Biochemist: The target is a thioredoxin domain-containing protein from Maricaulis, possibly a single domain of it: MIRGVRIAAWIAVVGLAGTIGWRYFLVDHAPPPTPLPNLEMTELAGRQAFDPAAIDGPWLLNVWGSWCAPCHAEHPVLMALRSEGIAIYGLNWRDSADDANQFLDDLGDPFHAVMQDRDNLSVIALGVVGAPETLVILDGQILARWPGPLTADALRQTIYPAIDRALRD

The binder is a nanobody, numbered sequentially rather than by an antibody scheme: EVQLVESGGGVVQPGGSLRLSCAASGFTFSKSIMSWVRQAPGKGPEWVSWIFRKGALKFYADSVKGRFTISRDNSKNTLYLQMNSLRPEDTALYYCATDGESLEDVVSSSQGTLVTVSS

Computed backbone of the complex, before any changes:
Amino acid sequence: MIRGVRIAAWIAVVGLAGTIGWRYFLVDHAPPPTPLPNLEMTELAGRQAFDPAAIDGPWLLNVWGSWCAPCHAEHPVLMALRSEGIAIYGLNWRDSADDANQFLDDLGDPFHAVMQDRDNLSVIALGVVGAPETLVILDGQILARWPGPLTADALRQTIYPAIDRALRD
Amino acid sequence: EVQLVESGGGVVQPGGSLRLSCAASGFTFSKSIMSWVRQAPGKGPEWVSWIFRKGALKFYADSVKGRFTISRDNSKNTLYLQMNSLRPEDTALYYCATDGESLEDVVSSSQGTLVTVSS
Repeated sequence: MIRGVRIAAWIAVVGLAGTIGWRYFLVDHAPPPTPLPNLEMTELAGRQAFDPAAIDGPWLLNVWGSWCAPCHAEHPVLMALRSEGIAIYGLNWRDSADDANQFLDDLGDPFHAVMQDRDNLSVIALGVVGAPETLVILDGQILARWPGPLTADALRQTIYPAIDRALRD
Repeated sequence: EVQLVESGGGVVQPGGSLRLSCAASGFTFSKSIMSWVRQAPGKGPEWVSWIFRKGALKFYADSVKGRFTISRDNSKNTLYLQMNSLRPEDTALYYCATDGESLEDVVSSSQGTLVTVSS
């Protein structure tokens, strides 16, 4: 006599294996977190300064410059993210203080605070090869990054999943 | 229990307008990212529009840009889609979704509201 216990046990094993495989397959969409390096930065005259170690909760680091045409193009997205209450900090790169401040005066300031890169040291430490780039950071860890301008795809695929996970954990 | 109830669909001629509504309950609506998803007959689901928590950040599929407007009223827990200049290819079952849902989960777990654009 074939017992239903054997069939039920196989259904349970297959169901569990499928659930475990589904979770591993779907969860493995983002690169593992990496430590945020020490950033060599100088204050931008006229703007609020920040210390990465003092920031609580998830935040965005945006690497930008006034010379950067794609940075101009993404600026409305940064302003809208600020209006959504997302904490955004600026790392101004290869820019004079006057040009950086004129850019923010003309387009609006989306940043909670902004510092200037010192002699390419912070962008080298981050592994940034071009502007713009946006990094999602929590507790000294880079959770995600998006090289290039922020788009709907950048936000859906990379930025928001990292923020949502950080806020739930 | 999360509940999303779509309404406002109907039959309309090309060039017409419709306004879809999504009544939400069972979660903190104001802290959720909301979306509109559609599925045309015999096709897979398609993301249409997306709106962030306070309604300041919005996105649209290229096929609907300039014709559709997403909005939300957090005091009424309601999501909207204003559809203007409707075309026959906009004919679909329309669903709302909250953050964390896959397109397949949305379609398989909801009734939606039907929009038919035909002469």

Where does it sit?

Structural biologist: Everything said here about structure and binding comes from computed predictions, not measurements. The site is mostly helical, around target residues 80–86 and 152–168. The binder's backbone at 53–57 hydrogen-bonds to target E84, and binder R53 forms a salt bridge with target D164. Binder I33, W50 and F52 gather around target Y160.

Biochemist: What does R53→Y/F59→W do to the binder?

Structural biologist: It is predicted to destabilize the complex severely. R53 normally links target E84 and D164, while F59 rests against target A152 and L155. The variant has no reliable pose, so neither new ring can be singled out. The starting design remains the parent sequence.

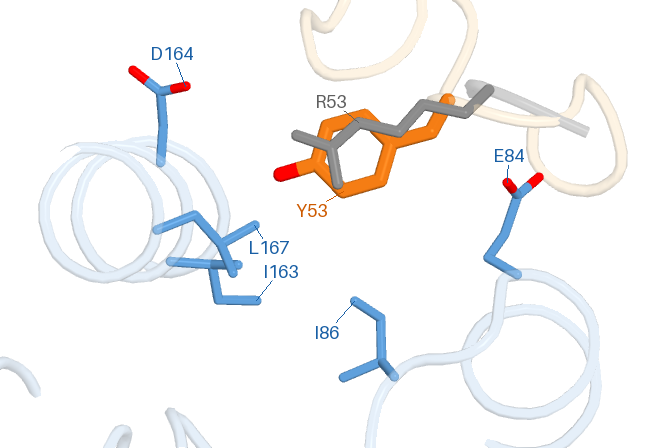
R53→Y near target E84, I86 and D164, with the old side chain gray, the new one orange and target residues blue. Throughout, dashed lines are the polar contacts of just the one model drawn; the discussion ignores those that don't recur across predictions.

Biochemist: And S32→Y/I33→A/L57→I?

Structural biologist: This variant is predicted to bind far worse, with no dependable placement. S32 has no steady contact to lose, but I33 meets target Y160, and L57 meets target A80, L81 and E84. Those contacts alone don't explain the drop.

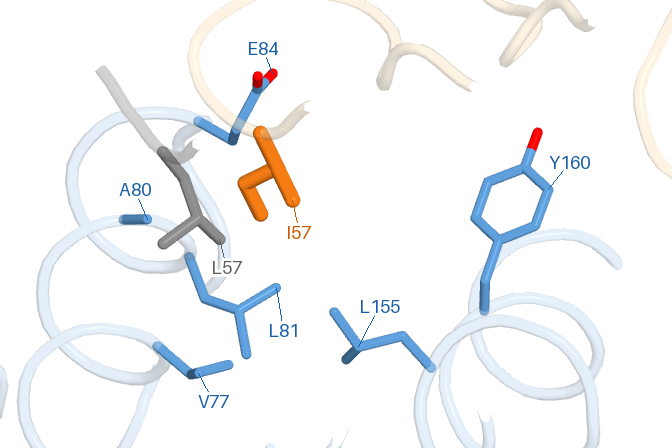
L57→I beside target A80, L81, E84 and L155.

Biochemist: How about I33→A/L57→I/F59→W?

Structural biologist: That outperforms in silico and becomes the parent sequence. In a shifted pose, the smaller A33 still reaches target Y160. I57 gives up target E84, keeps A80 and L81, and adds A152 and L155, a hydrophobic patch suited to its branched side chain. W59 leaves target L155 to lie against A152, D153 and R156, hydrogen-bonding to D153 as a phenylalanine ring cannot. Binder D99 gains packing against target D164, while binder W47 loses target R156. Each substitution also appears in an earlier losing variant, so the combination seems to matter.

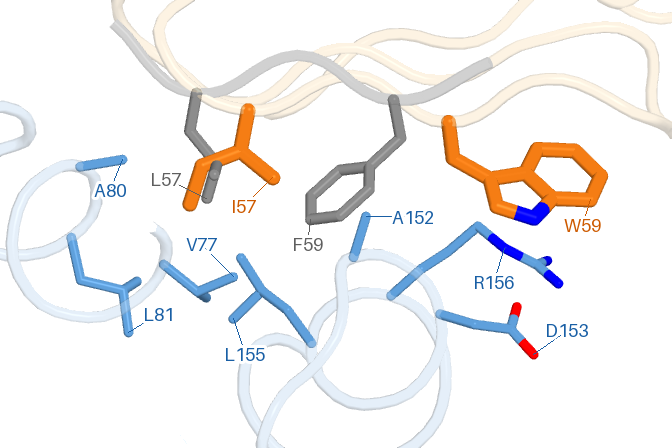
L57→I/F59→W among target A80, L81, A152, D153, L155 and R156.

Biochemist: What happens with R53→K/W59→F?

Structural biologist: It is expected to reduce affinity sharply, and no trustworthy pose emerges. In the parent sequence, R53 now hydrogen-bonds to the backbone of target E84 and leans on Y160. Lysine keeps the charge but lacks arginine's flat, branched tip, and phenylalanine lacks the ring NH that could bond to target D153. Either loss might contribute.

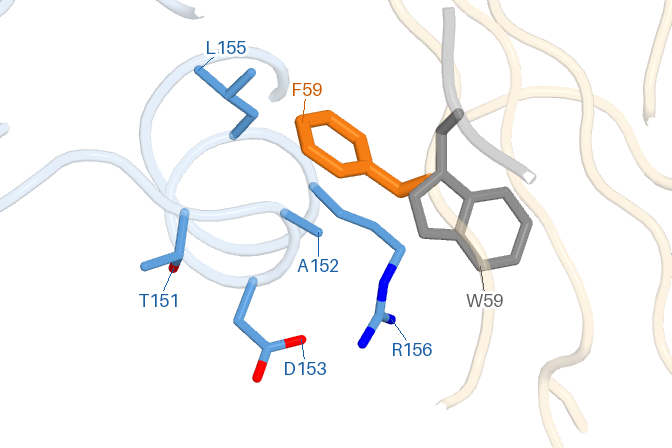
W59→F beside target A152, D153 and R156.

Biochemist: And A33→V/K54→G/W59→F?

Structural biologist: It underperforms badly in silico, leaving its placement uncertain. Valine adds bulk beside target Y160, glycine removes a side chain touching target E84, and phenylalanine shrinks the ring against target D153 and R156. Their effects can't be separated.

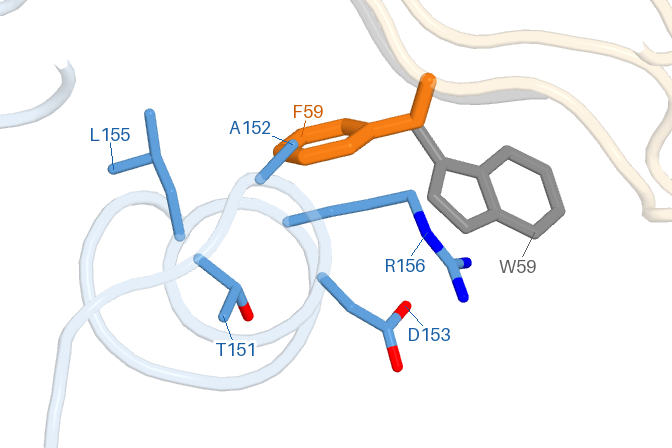
W59→F near target A152, D153 and R156, with the variant overlaid on the parent pose.

Biochemist: What about R53→K/K54→S?

Structural biologist: The pair is predicted to bind much worse. Both original residues hydrogen-bond to target E84, and K54 also lies against it. Changing them together may unsettle this loop, though there is no reliable pose to confirm that.

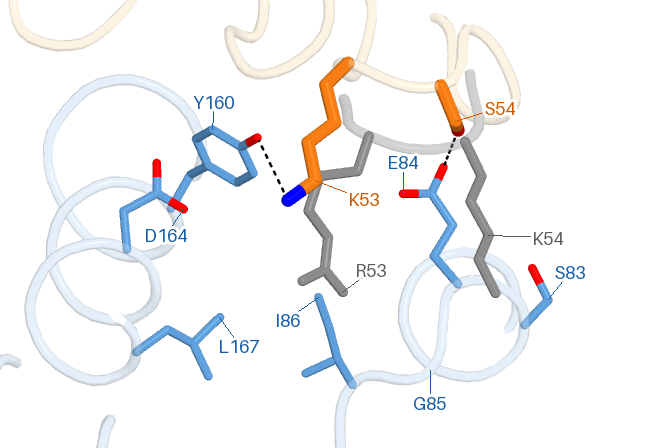
R53→K/K54→S near target S83, E84 and Y160.

Biochemist: How does F52→L/R53→S fare?

Structural biologist: It is predicted to destabilize the complex greatly, with no convincing arrangement. F52 ordinarily contacts target E84, I86 and Y160, and R53 also touches Y160. Two smaller side chains plausibly leave that surface poorly covered.

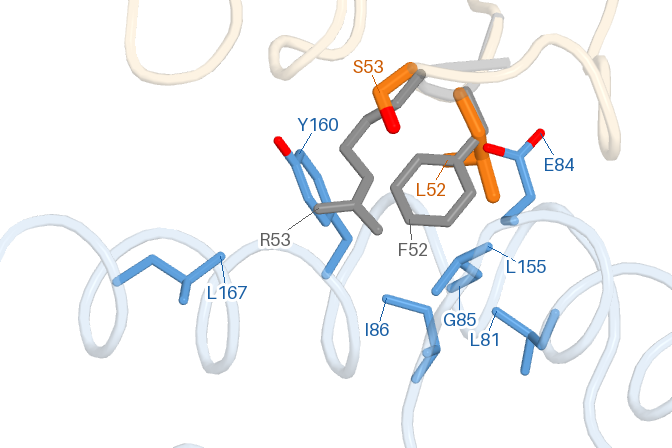
F52→L/R53→S by target E84, I86 and Y160, overlaid on the parent pose.

Biochemist: And W50→E/R53→K/A56→H?

Structural biologist: These substitutions are expected to reduce affinity steeply. W50 spans target L155, R156 and Y160, which a small, charged glutamate probably covers poorly. Histidine also adds bulk where A56 meets target E84. Without a credible pose, the cause stays open.

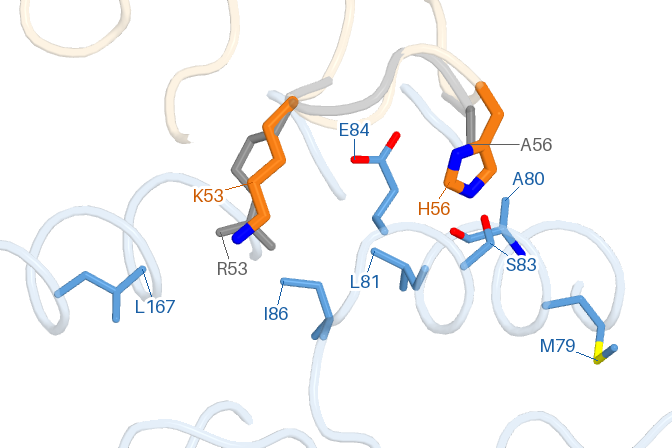
R53→K/A56→H near target A80, S83 and E84, overlaid on the parent pose.

Biochemist: What does K54→Y/W59→S do?

Structural biologist: It is predicted to bind worse, so the parent sequence stays. Y54 preserves the backbone hydrogen bond and packing with target E84. S59 still touches target A152 and bonds to D153, but loses tryptophan's packing against D153 and R156. As the pose shifts, binder W47 regains target R156, while binder D99 loses target Y160 and D164. The broad ring at 59 may therefore offer more than a hydrogen bond, although Y54 could share the blame.

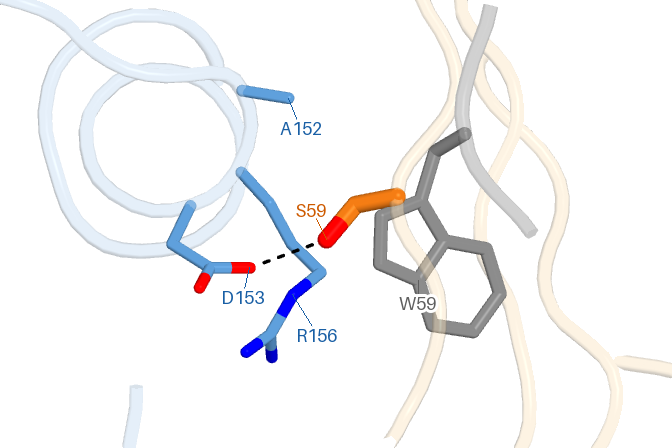
W59→S beside target A152, D153 and R156.

Biochemist: And A33→I/R53→K/I57→L?

Structural biologist: That underperforms heavily in silico and can't be placed reliably. It restores starting residues where A33 meets target Y160 and I57 covers the hydrophobic patch. With lysine also at 53, the reversions can't be judged on their own.

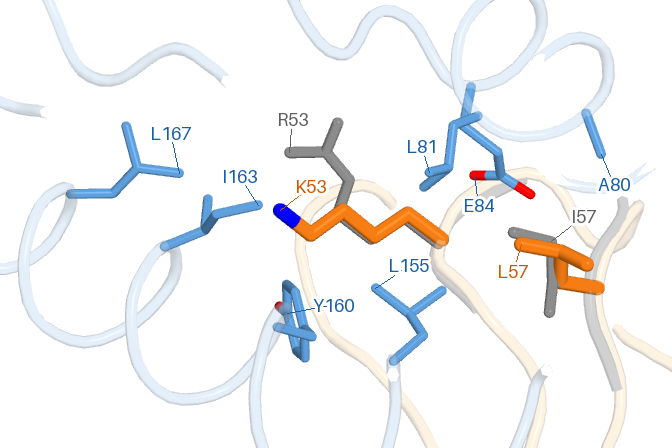
R53→K/I57→L near target L81, E84, L155 and Y160, overlaid on the parent pose.

Biochemist: What about R53→K/G55→L/G100→E?

Structural biologist: This variant is predicted to bind far worse, with an unresolved pose. G55 hydrogen-bonds through its backbone to target E84, and leucine might distort a turn that glycine permits. G100 has no steady contact, but neither its replacement nor K53 can be cleared.

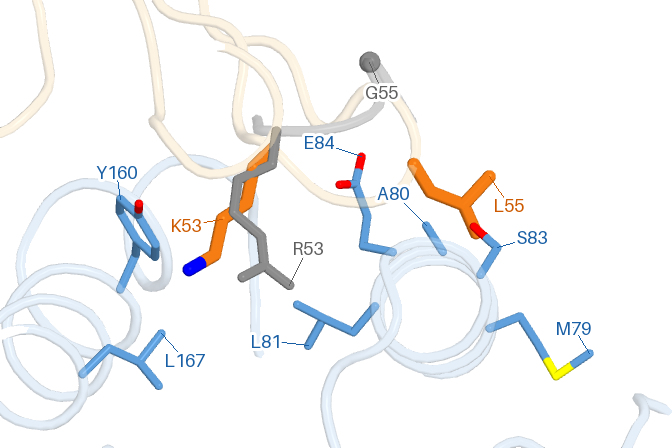
R53→K/G55→L near target A80, S83 and E84, overlaid on the parent pose.

Biochemist: And R53→E/G55→R/D99→Y?

Structural biologist: Together they are predicted to destabilize the complex strongly. R53 and G55 both bond to target E84, while D99 bonds to target Y160 and sits near the like-charged D164. Tyrosine would remove that repulsion, but bulk at 55 or 99 may be hard to accommodate. No dependable pose settles it.

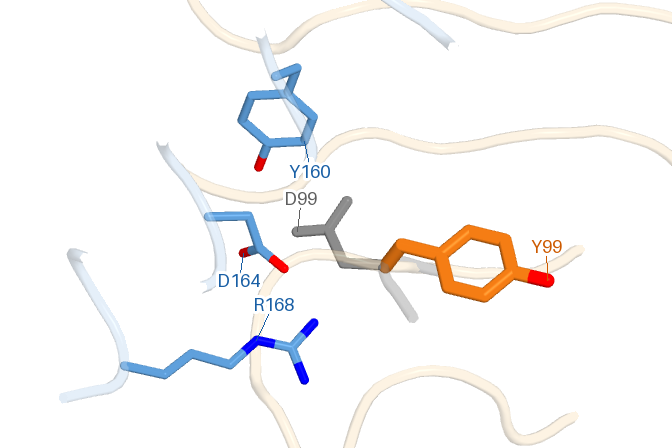
D99→Y by target Y160, D164 and R168, overlaid on the parent pose.

Biochemist: What does S32→Y do alone?

Structural biologist: It is expected to enhance affinity, and it joins the parent sequence. Serine and tyrosine both only graze target Y160. The pose shifts and binder D99 stops packing against target D164, but the contacts don't explain the gain. Y32 also belongs to an earlier losing variant, so its effect appears to depend on context.

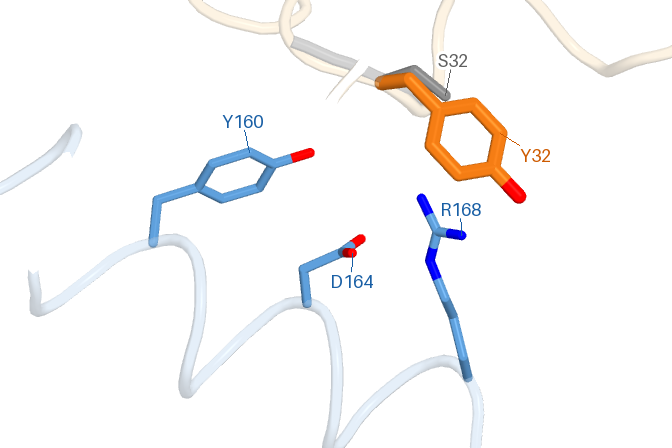
S32→Y near target Y160, D164 and R168, with the old binder overlaid on the new pose.

Biochemist: How about K58→G/D105→Q?

Structural biologist: It underperforms by a wide margin in silico, with no secure placement. K58 only brushes target A152, and D105 has no consistent contact, so the interface offers little explanation. An effect on the nanobody's own shape is possible.

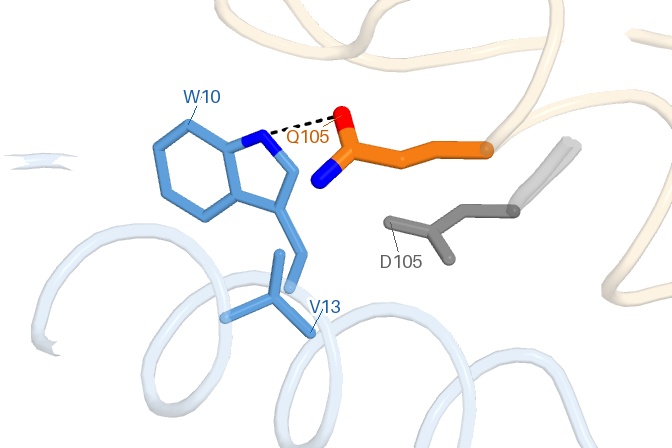
D105→Q with target W10 and V13.

Biochemist: And R53→E/G100→N?

Structural biologist: This variant is predicted to bind far better and becomes the parent sequence. As the pose shifts, position 53 keeps its own backbone hydrogen bond to target E84. It trades arginine's bond to the E84 backbone for a hydrogen bond and packing with target Y160, whose hydroxyl is a natural partner for a carboxylate. N100 just skims target P161. Binder D99 loses its bond to Y160, and binder W59 picks up packing against target A152.

E53 is a tempting explanation, but no variant isolates it, and it fares poorly alongside R55 and Y99.

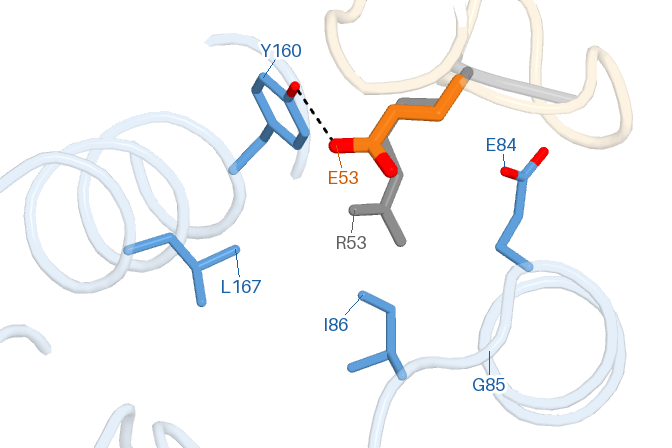
R53→E among target E84, G85, I86 and Y160.

Biochemist: Which design comes out best overall?

Structural biologist: The one carrying S32→Y/I33→A/R53→E/L57→I/F59→W/G100→N: EVQLVESGGGVVQPGGSLRLSCAASGFTFSKYAMSWVRQAPGKGPEWVSWIFEKGAIKWYADSVKGRFTISRDNSKNTLYLQMNSLRPEDTALYYCATDNESLEDVVSSSQGTLVTVSS

It is predicted to bind far better than the starting design. Its confidently modelled interface also reaches target R168, through the backbone of binder K31 and packing by Y32.

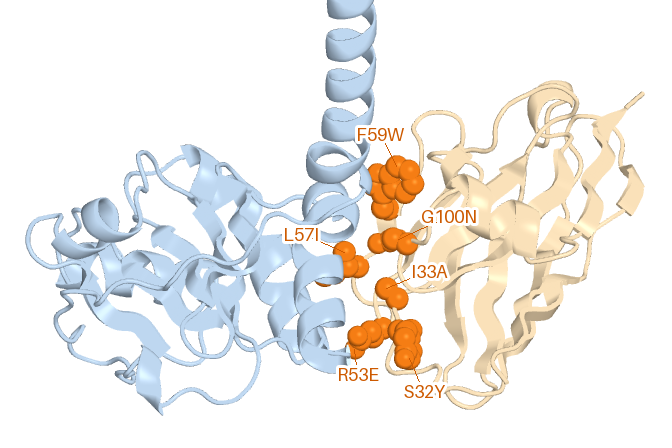
The final complex, with the target pale blue, the binder pale orange and side chains that differ from the start as orange spheres.

Biochemist: So what does this target want from a binder?

Structural biologist: The predictions favor a loop at binder 53–56 that offers backbone hydrogen bonds to target E84. Around target Y160, they favor aromatic W50 and F52, a small residue at 33 and a hydrogen-bonding glutamate at 53, accompanied by N100. Branched, hydrophobic I57 suits target A80, L81, A152 and L155. At 59, tryptophan supplies both a broad face for target R156 and a hydrogen bond to D153, and tyrosine is favored at 32, beside target R168.

They disfavor variants that strip the rings from 50 or 52, shrink W59, enlarge G55 or put lysine at 53. Each of those substitutions appears only alongside others, so they are cautions rather than proven individual penalties.